Designing a nanobody against a YdhG-like domain-containing protein

This site on a YdhG-like domain-containing protein poses a mixed chemical problem. Aromatic rings and methionines, which favor nonpolar cover, lie among charged side chains and loop backbone, which need polar partners or water. All structures and outcomes here are computed predictions, with no experimental confirmation.

Target: MGTIDDYLGGLDDHDRAAIERVYAIARELVPEAEQGTSYGMPALIYHGKPLLSVMRTKKHIGVYPFGQDAVTAAAPLLDGFDHDKGTIRFQPNTPLPDDTIAAFVLFRRDQIG

Starting nanobody: QVQLQESGGGLEQAGDSLRLSCAASGLTFSFGVMGWFRQAPGKEREFVAYINLEFGIPYYTNSVKGRFTISRDNAKNTVYLQMNSLKPEDTAVYYCARDTAGKEEIYESDYDYWGQGTQVTVSS

Predicted structure:
């Protein structure tokens, strides 16, 4: 069992579905990515480096593409979504668009190399 | 602009406890980790512990696990290192550090910002 799978198993259905969707898109874009841990969080690992973590907080779902450069690269596609230096935030009822997810995932993949 | 300031170092006897603090300014607590490194005389600086700032998830090097506890206070932008059951080999300058780069978290090259250090001395 993977770290992400274990984490998802503890979520309610609404949060699980929203988070699974982001990971599904990321895994389609980067099929070599494996489940692991980074910063103590379950995460997708690509070539030994963290690619993406997506987790429920008290107030929102947090998306952690591992660095401000990936958030900056996606910023033109983040209108209407709260974000800062290393975090993108959304609510399960207002999911991130596929193109937005692709932007920060592919940027981070290329950054890793 | 980002500043990290350690405090709380001192001279203790083996078996005693000490609490270090690291106050951050010019930086909000957001994604990333804050951690502690230490440098004993004549040795390279080594990783001690970090804490994930968003979720409060700690990680420790093996030699301090069970004795040291890292914690955070986001309202004060401060991270603490509670050091229990101190040993003479814990004698070192302790440095607070902040990682925003998203790398492996346990190497000093992974951290962008550093404090000036605080001396901890443990006598037998």
């Amino acid at each position: 069992m993977g770290t992400i799978d274990d984490y998802l198993g503890g979520l309610d259905d609404h949060d699980r579905a929203a988070i699974e969707r982001v990971y599904a898109i990321a895994r389609e874009l980067v099929p070599e990515a494996e489940q692991g841990t980074s910063y103590g969080m379950p995460a997708l690992i690509y070539h030994g480096k963290p690619l993406l973590s997506v987790m429920r907080t008290k107030k929102h779902i947090g998306v952690y593409p591992f660095g401000q450069d990936a958030v900056t690269a996606a910023a033109p596609l983040l209108d209407g979504f709260d974000h800062d230096k290393g975090t993108i935030r959304f609510q399960p009822n207002t999911p991130l668009p596929d193109d937005t997810i692709a932007a920060f995932v592919l940027f981070r993949r290329d950054q890793i190399g | 602009q980002v500043q990290l300031q350690e405090s709380g170092g001192g001279l203790e006897q083996a078996g005693d406890s000490l609490r270090l603090s690291c106050a951050a300014s010019g930086l909000t607590f957001s994604f990333g980790v804050m951690g502690w490194f230490r440098q004993a005389p004549g040795k390279e600086r080594e990783f001690v512990a970090y804490i994930n700032l968003e979720f409060g998830i700690p990680y420790y090097t093996n030699s301090v696990k069970g004795r040291f506890t890292i914690s955070r206070d986001n309202a004060k932008n401060t991270v603490y290192l509670q050091m229990n059951s101190l040993k003479p080999e814990d004698t070192a300058v302790y440095y607070c550090a902040r990682d925003t780069a998203g790398k492996e978290e346990i190497y000093e090259s992974d951290y962008d910002y550093w404090g000036q250090g605080t001396q901890v001395t443990v006598s037998s």

Numbering is sequential along each chain, not by an antibody scheme. Each swap changes a binder residue and is judged against the current lead, initially the starting nanobody.

1. K103, in CDR3, only grazes target Y39 and P50. After K103N, how well does this binder bind? Result: Probably less well than before, by prediction. The variant has no reliable placement on the target, and such faint original contacts do not explain why.

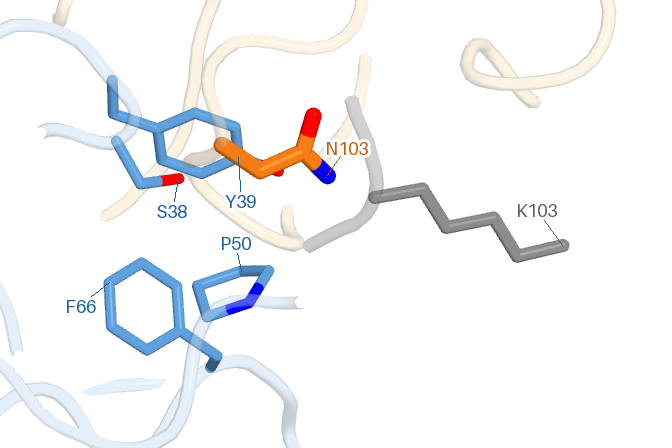
K103N laid onto the earlier pose near target S38, Y39, P50 and F66, with the old side chain gray, the new one orange and target residues blue. Dashes in these pictures mark polar contacts in a single prediction; a bond that most other predictions lack is treated as absent in the text.

2. The backbone of G102, in CDR3, hydrogen-bonds to target Y39. Does binding get worse or better with G102R? Result: Worse, the prediction suggests. No dependable pose emerges. Arginine may crowd a spot where glycine lets the backbone approach closely.

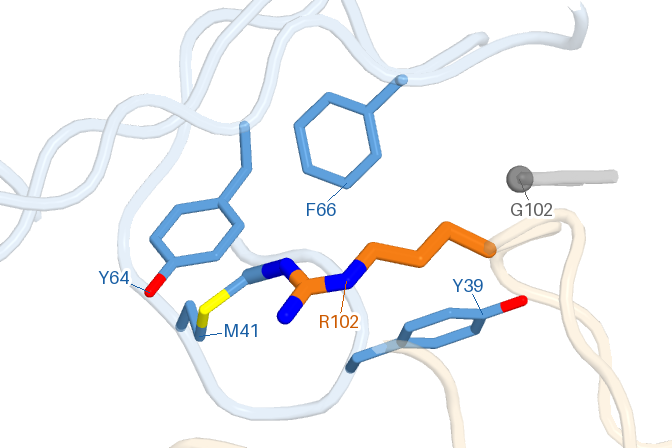
G102R with target Y39, M41, Y64 and F66.

3. F55, in CDR2, rests against target M41, M55, T57 and Y64. Would F55Y tighten or loosen the grip? Result: It is predicted to loosen it. The binding position becomes uncertain, perhaps because a hydroxyl suits this largely nonpolar patch poorly.

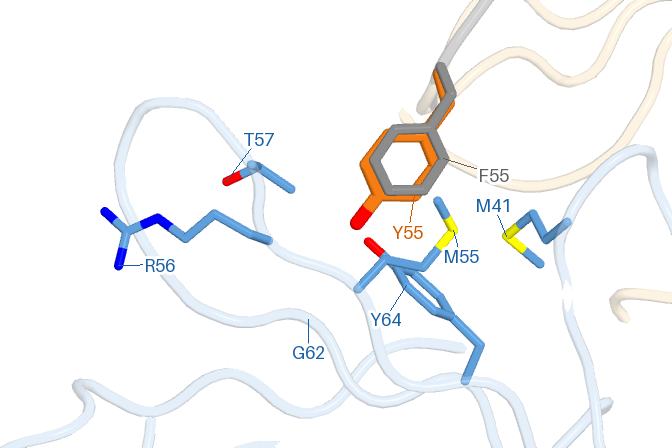
F55Y laid onto the earlier pose near target M41, M55, T57 and Y64.

4. F31, in CDR1, nestles among target Y39, M41, Y64, F66 and G86. What is the expected effect of F31M? Result: It is expected to diminish binding. The complex cannot be modelled with confidence. Flexible methionine probably fits this aromatic cluster less well than a flat ring.

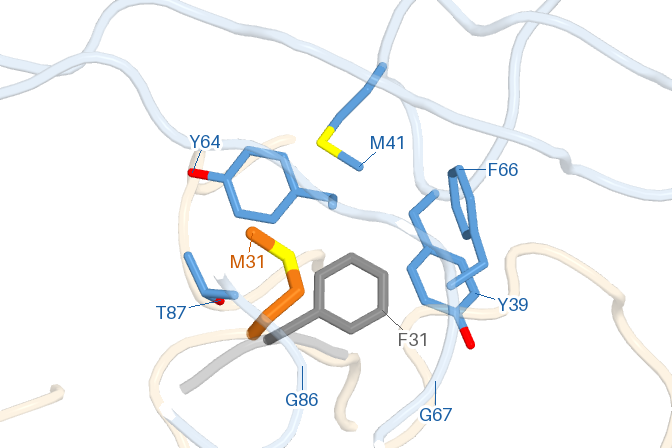
F31M laid onto the earlier pose near target Y39, M41, Y64 and F66.

5. Y50, in CDR2, lies against target Y39. After Y50F, how well does the binder bind? Result: Probably less well, as modelled. Its placement is unreliable. Only the hydroxyl is removed, so that group seems to matter, although the starting contacts do not show how.

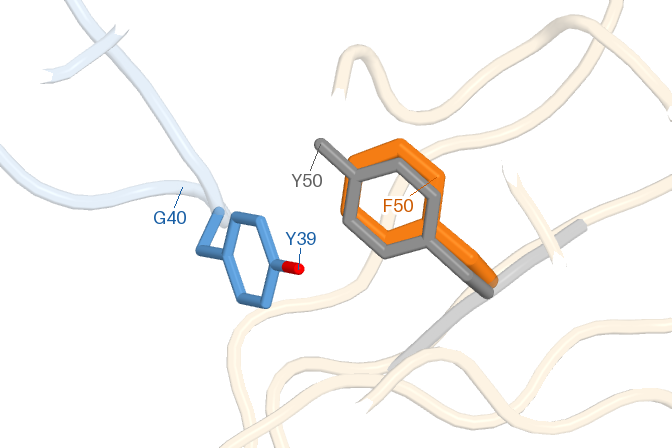
Y50F with target Y39 and G40.

6. F55 covers target M41, M55, T57 and Y64. Is binding worse or better with F55V? Result: Most likely worse, by prediction. No clear pose is found. Valine is nonpolar but probably too short to span the patch.

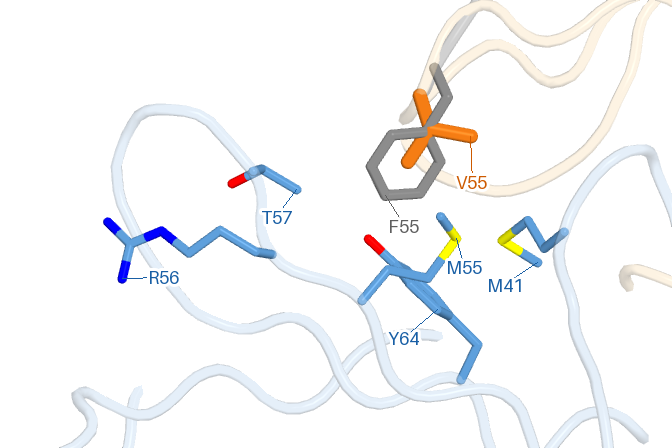
F55V with target M41, M55, T57 and Y64.

7. E105, in CDR3, hydrogen-bonds to target S38 and the backbone of Y39, and also leans on Y39. Would E105P tighten or loosen the grip? Result: It is predicted to tighten it, and the variant becomes the current lead. P105 gives up both bonds but still sits against target Y39. Proline may compensate by stiffening the loop and offering the tyrosine a compact nonpolar surface.

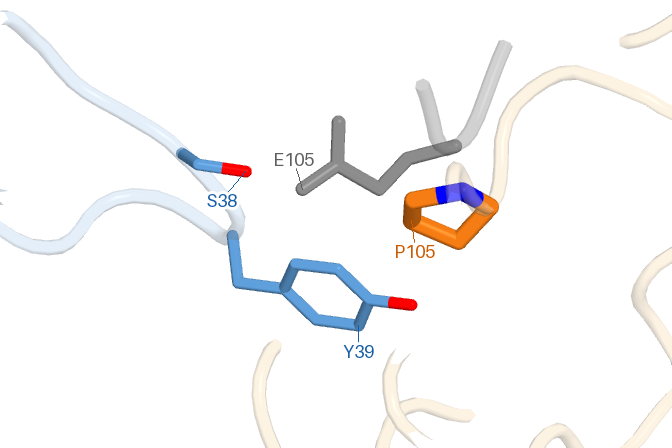
E105P with target S38 and Y39.

8. In the current lead, G102 just brushes target Y39, F66 and G67. What is the expected effect of G102S? Result: It is expected to diminish binding, and the pose is left in doubt. Since serine and arginine both do worse, the loop may need glycine's small size or backbone freedom.

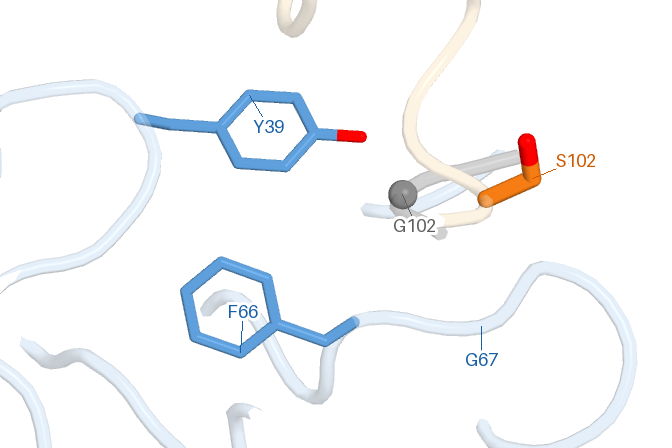
G102S with target Y39, F66 and G67.

9. F29, in CDR1, makes marginal contact with target D84. After F29L, how well does the binder bind? Result: Probably less well, in the prediction. The variant finds no settled position, which the loss of so slight a contact does not explain.

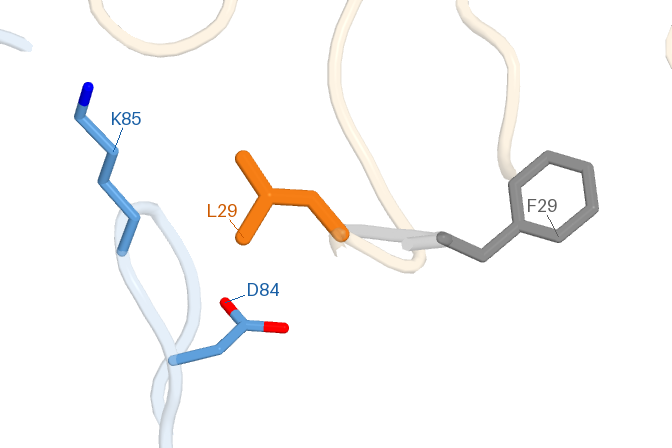
F29L laid onto the earlier pose near target D84 and K85.

10. With P105 in place, the backbone of K103 hydrogen-bonds to target Y39. Is binding worse or better with K103N here? Result: Better, the prediction suggests, and this becomes the current lead. N103 keeps the backbone bond and adds a hydrogen bond to target R108, while binder E54 loses its bond to target Y64. A neutral amide plausibly suits arginine better than a positive lysine does. The same swap did worse in trial 1, so its benefit appears to depend on the loop containing P105.

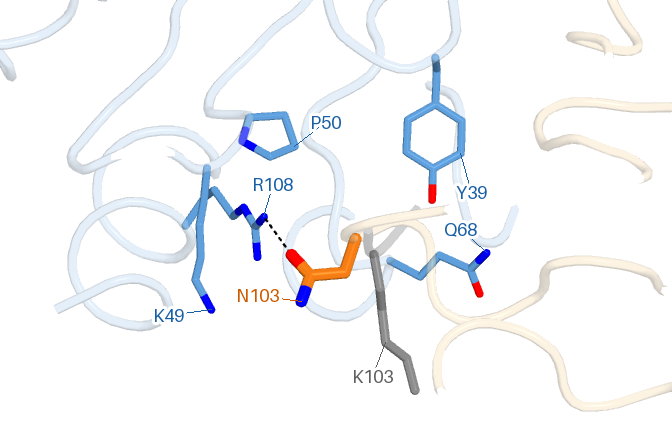
K103N with target Y39, K49, P50, Q68 and R108.

11. P105 sits against target Y39. Would P105M tighten or loosen the grip? Result: It is predicted to loosen it greatly. No trustworthy pose remains. Methionine is also nonpolar, so proline's contribution probably lies in its shape and backbone constraint.

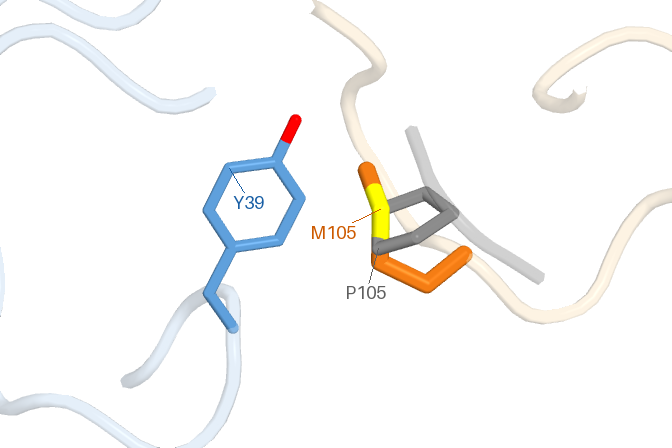
P105M with target Y39.

12. F29 now has no lasting contact with the target. What is the expected effect of F29E? Result: It is expected to enhance binding, and the variant becomes the current lead. E29 lies against target K85, and binder E54 regains its bond to target Y64. A negative charge near lysine may help, which would fit leucine's lack of benefit, though the contacts show no salt bridge.

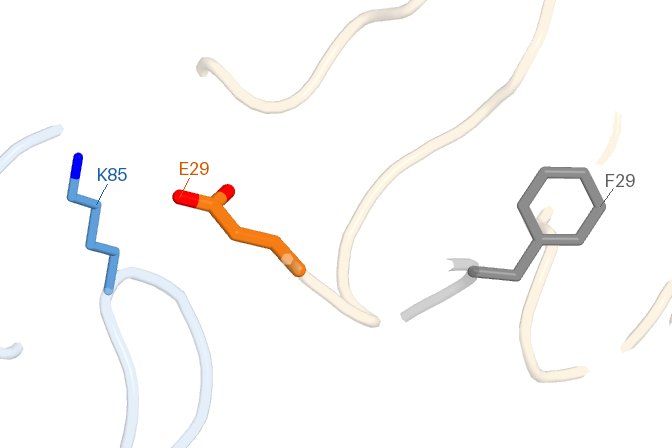
F29E with target K85, the old binder laid onto the new pose.

13. N52, in CDR2, hydrogen-bonds to the backbone of target Y39. After N52S, how well does the binder bind? Result: Probably far less well, as modelled. S52 loses the bond and only skims Y39, likely because serine is too short to reach.

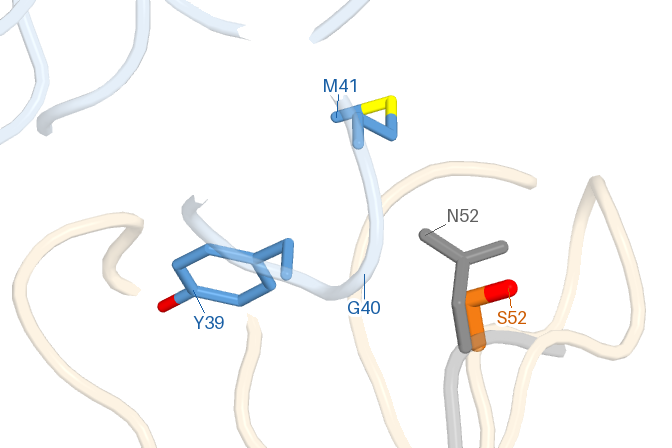
N52S with target Y39, G40 and M41.

14. E104, in CDR3, rests against target K49. Is binding worse or better with E104V? Result: Much worse, by prediction. V104 merely grazes target G48, and binder D110 loses a hydrogen bond to target Y39. Removing the carboxylate probably costs an attraction to the lysine and unsettles the loop.

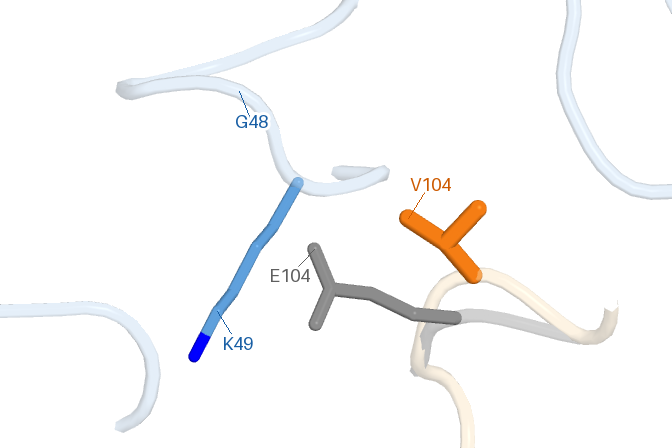
E104V with target G48 and K49.

15. Y50 now both lies against target Y39 and hydrogen-bonds to its backbone. Would Y50K tighten or loosen the grip? Result: It is predicted to loosen it greatly, and the variant cannot be placed reliably. Together with Y50F, this suggests that the position needs both ring and hydroxyl.

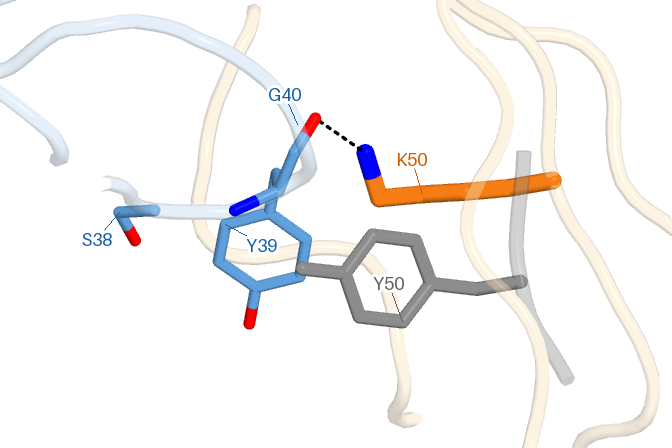
Y50K with target S38, Y39 and G40.

16. F55 still covers target M41, M55, T57 and Y64. What is the expected effect of F55Y in the current lead? Result: It is expected to diminish binding, as in trial 3. Y55 keeps those contacts and even adds a hydrogen bond to target Y64. That bond may not repay the cost of drawing the hydroxyl out of water.

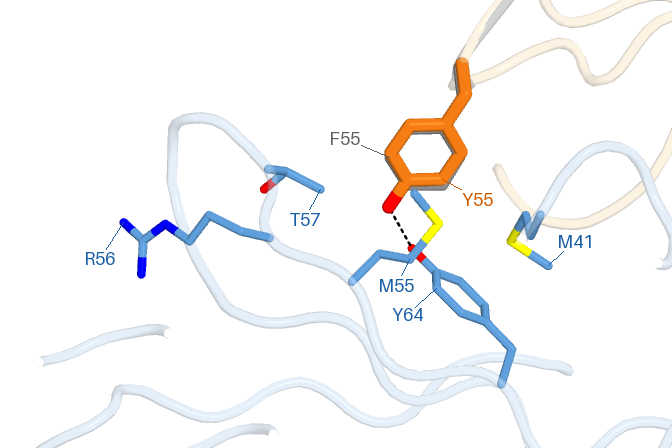
F55Y with target M41, M55, T57 and Y64.

17. E104 rests against target K49. After E104L, how well does the binder bind? Result: Probably far less well, in the prediction. L104 only brushes target Y39 and G48, and binder D110 again loses its bond to Y39. Leucine is longer than valine yet also does badly, which points to the missing carboxylate.

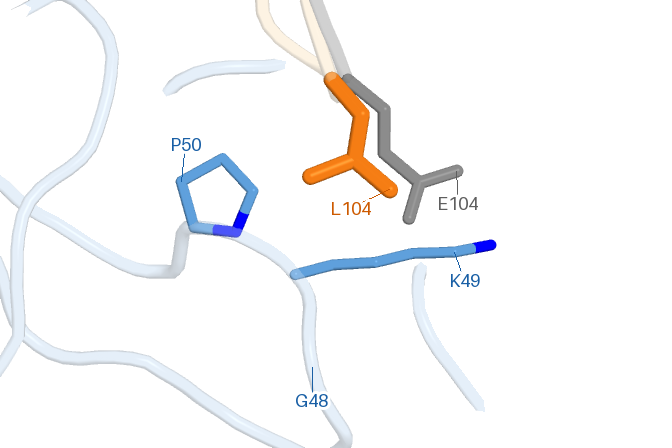
E104L with target G48, K49 and P50.

18. N52 hydrogen-bonds to the backbone of target Y39. Is binding worse or better with N52D? Result: Much worse, the prediction suggests. No convincing pose is found. Aspartate matches asparagine in size but is charged and cannot donate a hydrogen bond, so the position probably needs a neutral donor with enough reach.

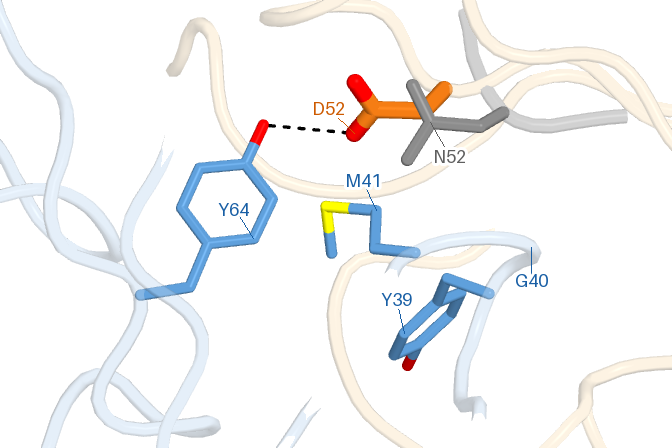
N52D with target Y39, G40, M41 and Y64.

19. D112, in CDR3, makes faint contact with target Q68. Would D112G tighten or loosen the grip? Result: It is predicted to tighten it greatly, and this becomes the current lead. G112 has no lasting target contact, but other binder residues rearrange. Y50 gains a hydrogen bond to the backbone of target G40, and E104 gains bonds to target S38 and the Y39 backbone. Binder E54 and D110 lose their bonds to target Y64 and Y39, respectively. The benefit seems indirect, with glycine perhaps letting CDR3 settle into a better fit.

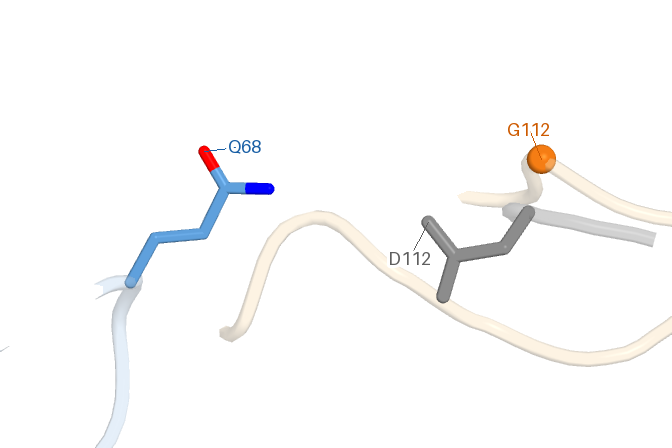
D112G with target Q68.

The best design carries F29E+K103N+E105P+D112G. It has a confidently modelled interface and is predicted to bind far better than the start.

Final nanobody: QVQLQESGGGLEQAGDSLRLSCAASGLTESFGVMGWFRQAPGKEREFVAYINLEFGIPYYTNSVKGRFTISRDNAKNTVYLQMNSLKPEDTAVYYCARDTAGNEPIYESDYGYWGQGTQVTVSS

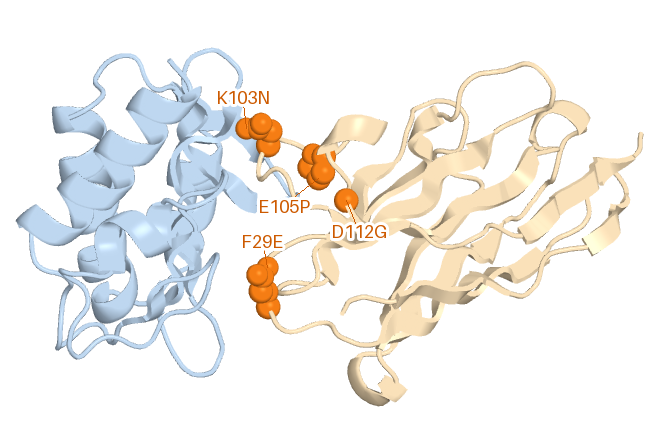
The whole final complex, with the target pale blue, the binder pale orange and the side chains that differ from the start as orange spheres.

The predictions favor a binder that surrounds target Y39. Binder F31, V33, Y50, D99 and P105 lie against it, D99 and the N103 backbone hydrogen-bond to it, and Y50, N52 and E104 bond to its backbone. Next to it, the target's nonpolar surface around M41 and Y64 is best covered by phenylalanines at binder positions 31 and 55.

Elsewhere on the binder, the predictions favor tyrosine's ring and hydroxyl at 50, a neutral amide at 52, and glutamates at 29, beside target K85, and at 104. In CDR3 they favor glycine at 102 and 112, proline at 105 and, with that proline present, asparagine at 103 to meet target R108. They disfavor a side chain at 102, a hydroxyl or a short side chain at 55, serine or aspartate at 52, nonpolar replacements at 104, and flexible chains in place of the rings at 31, 50 and 105.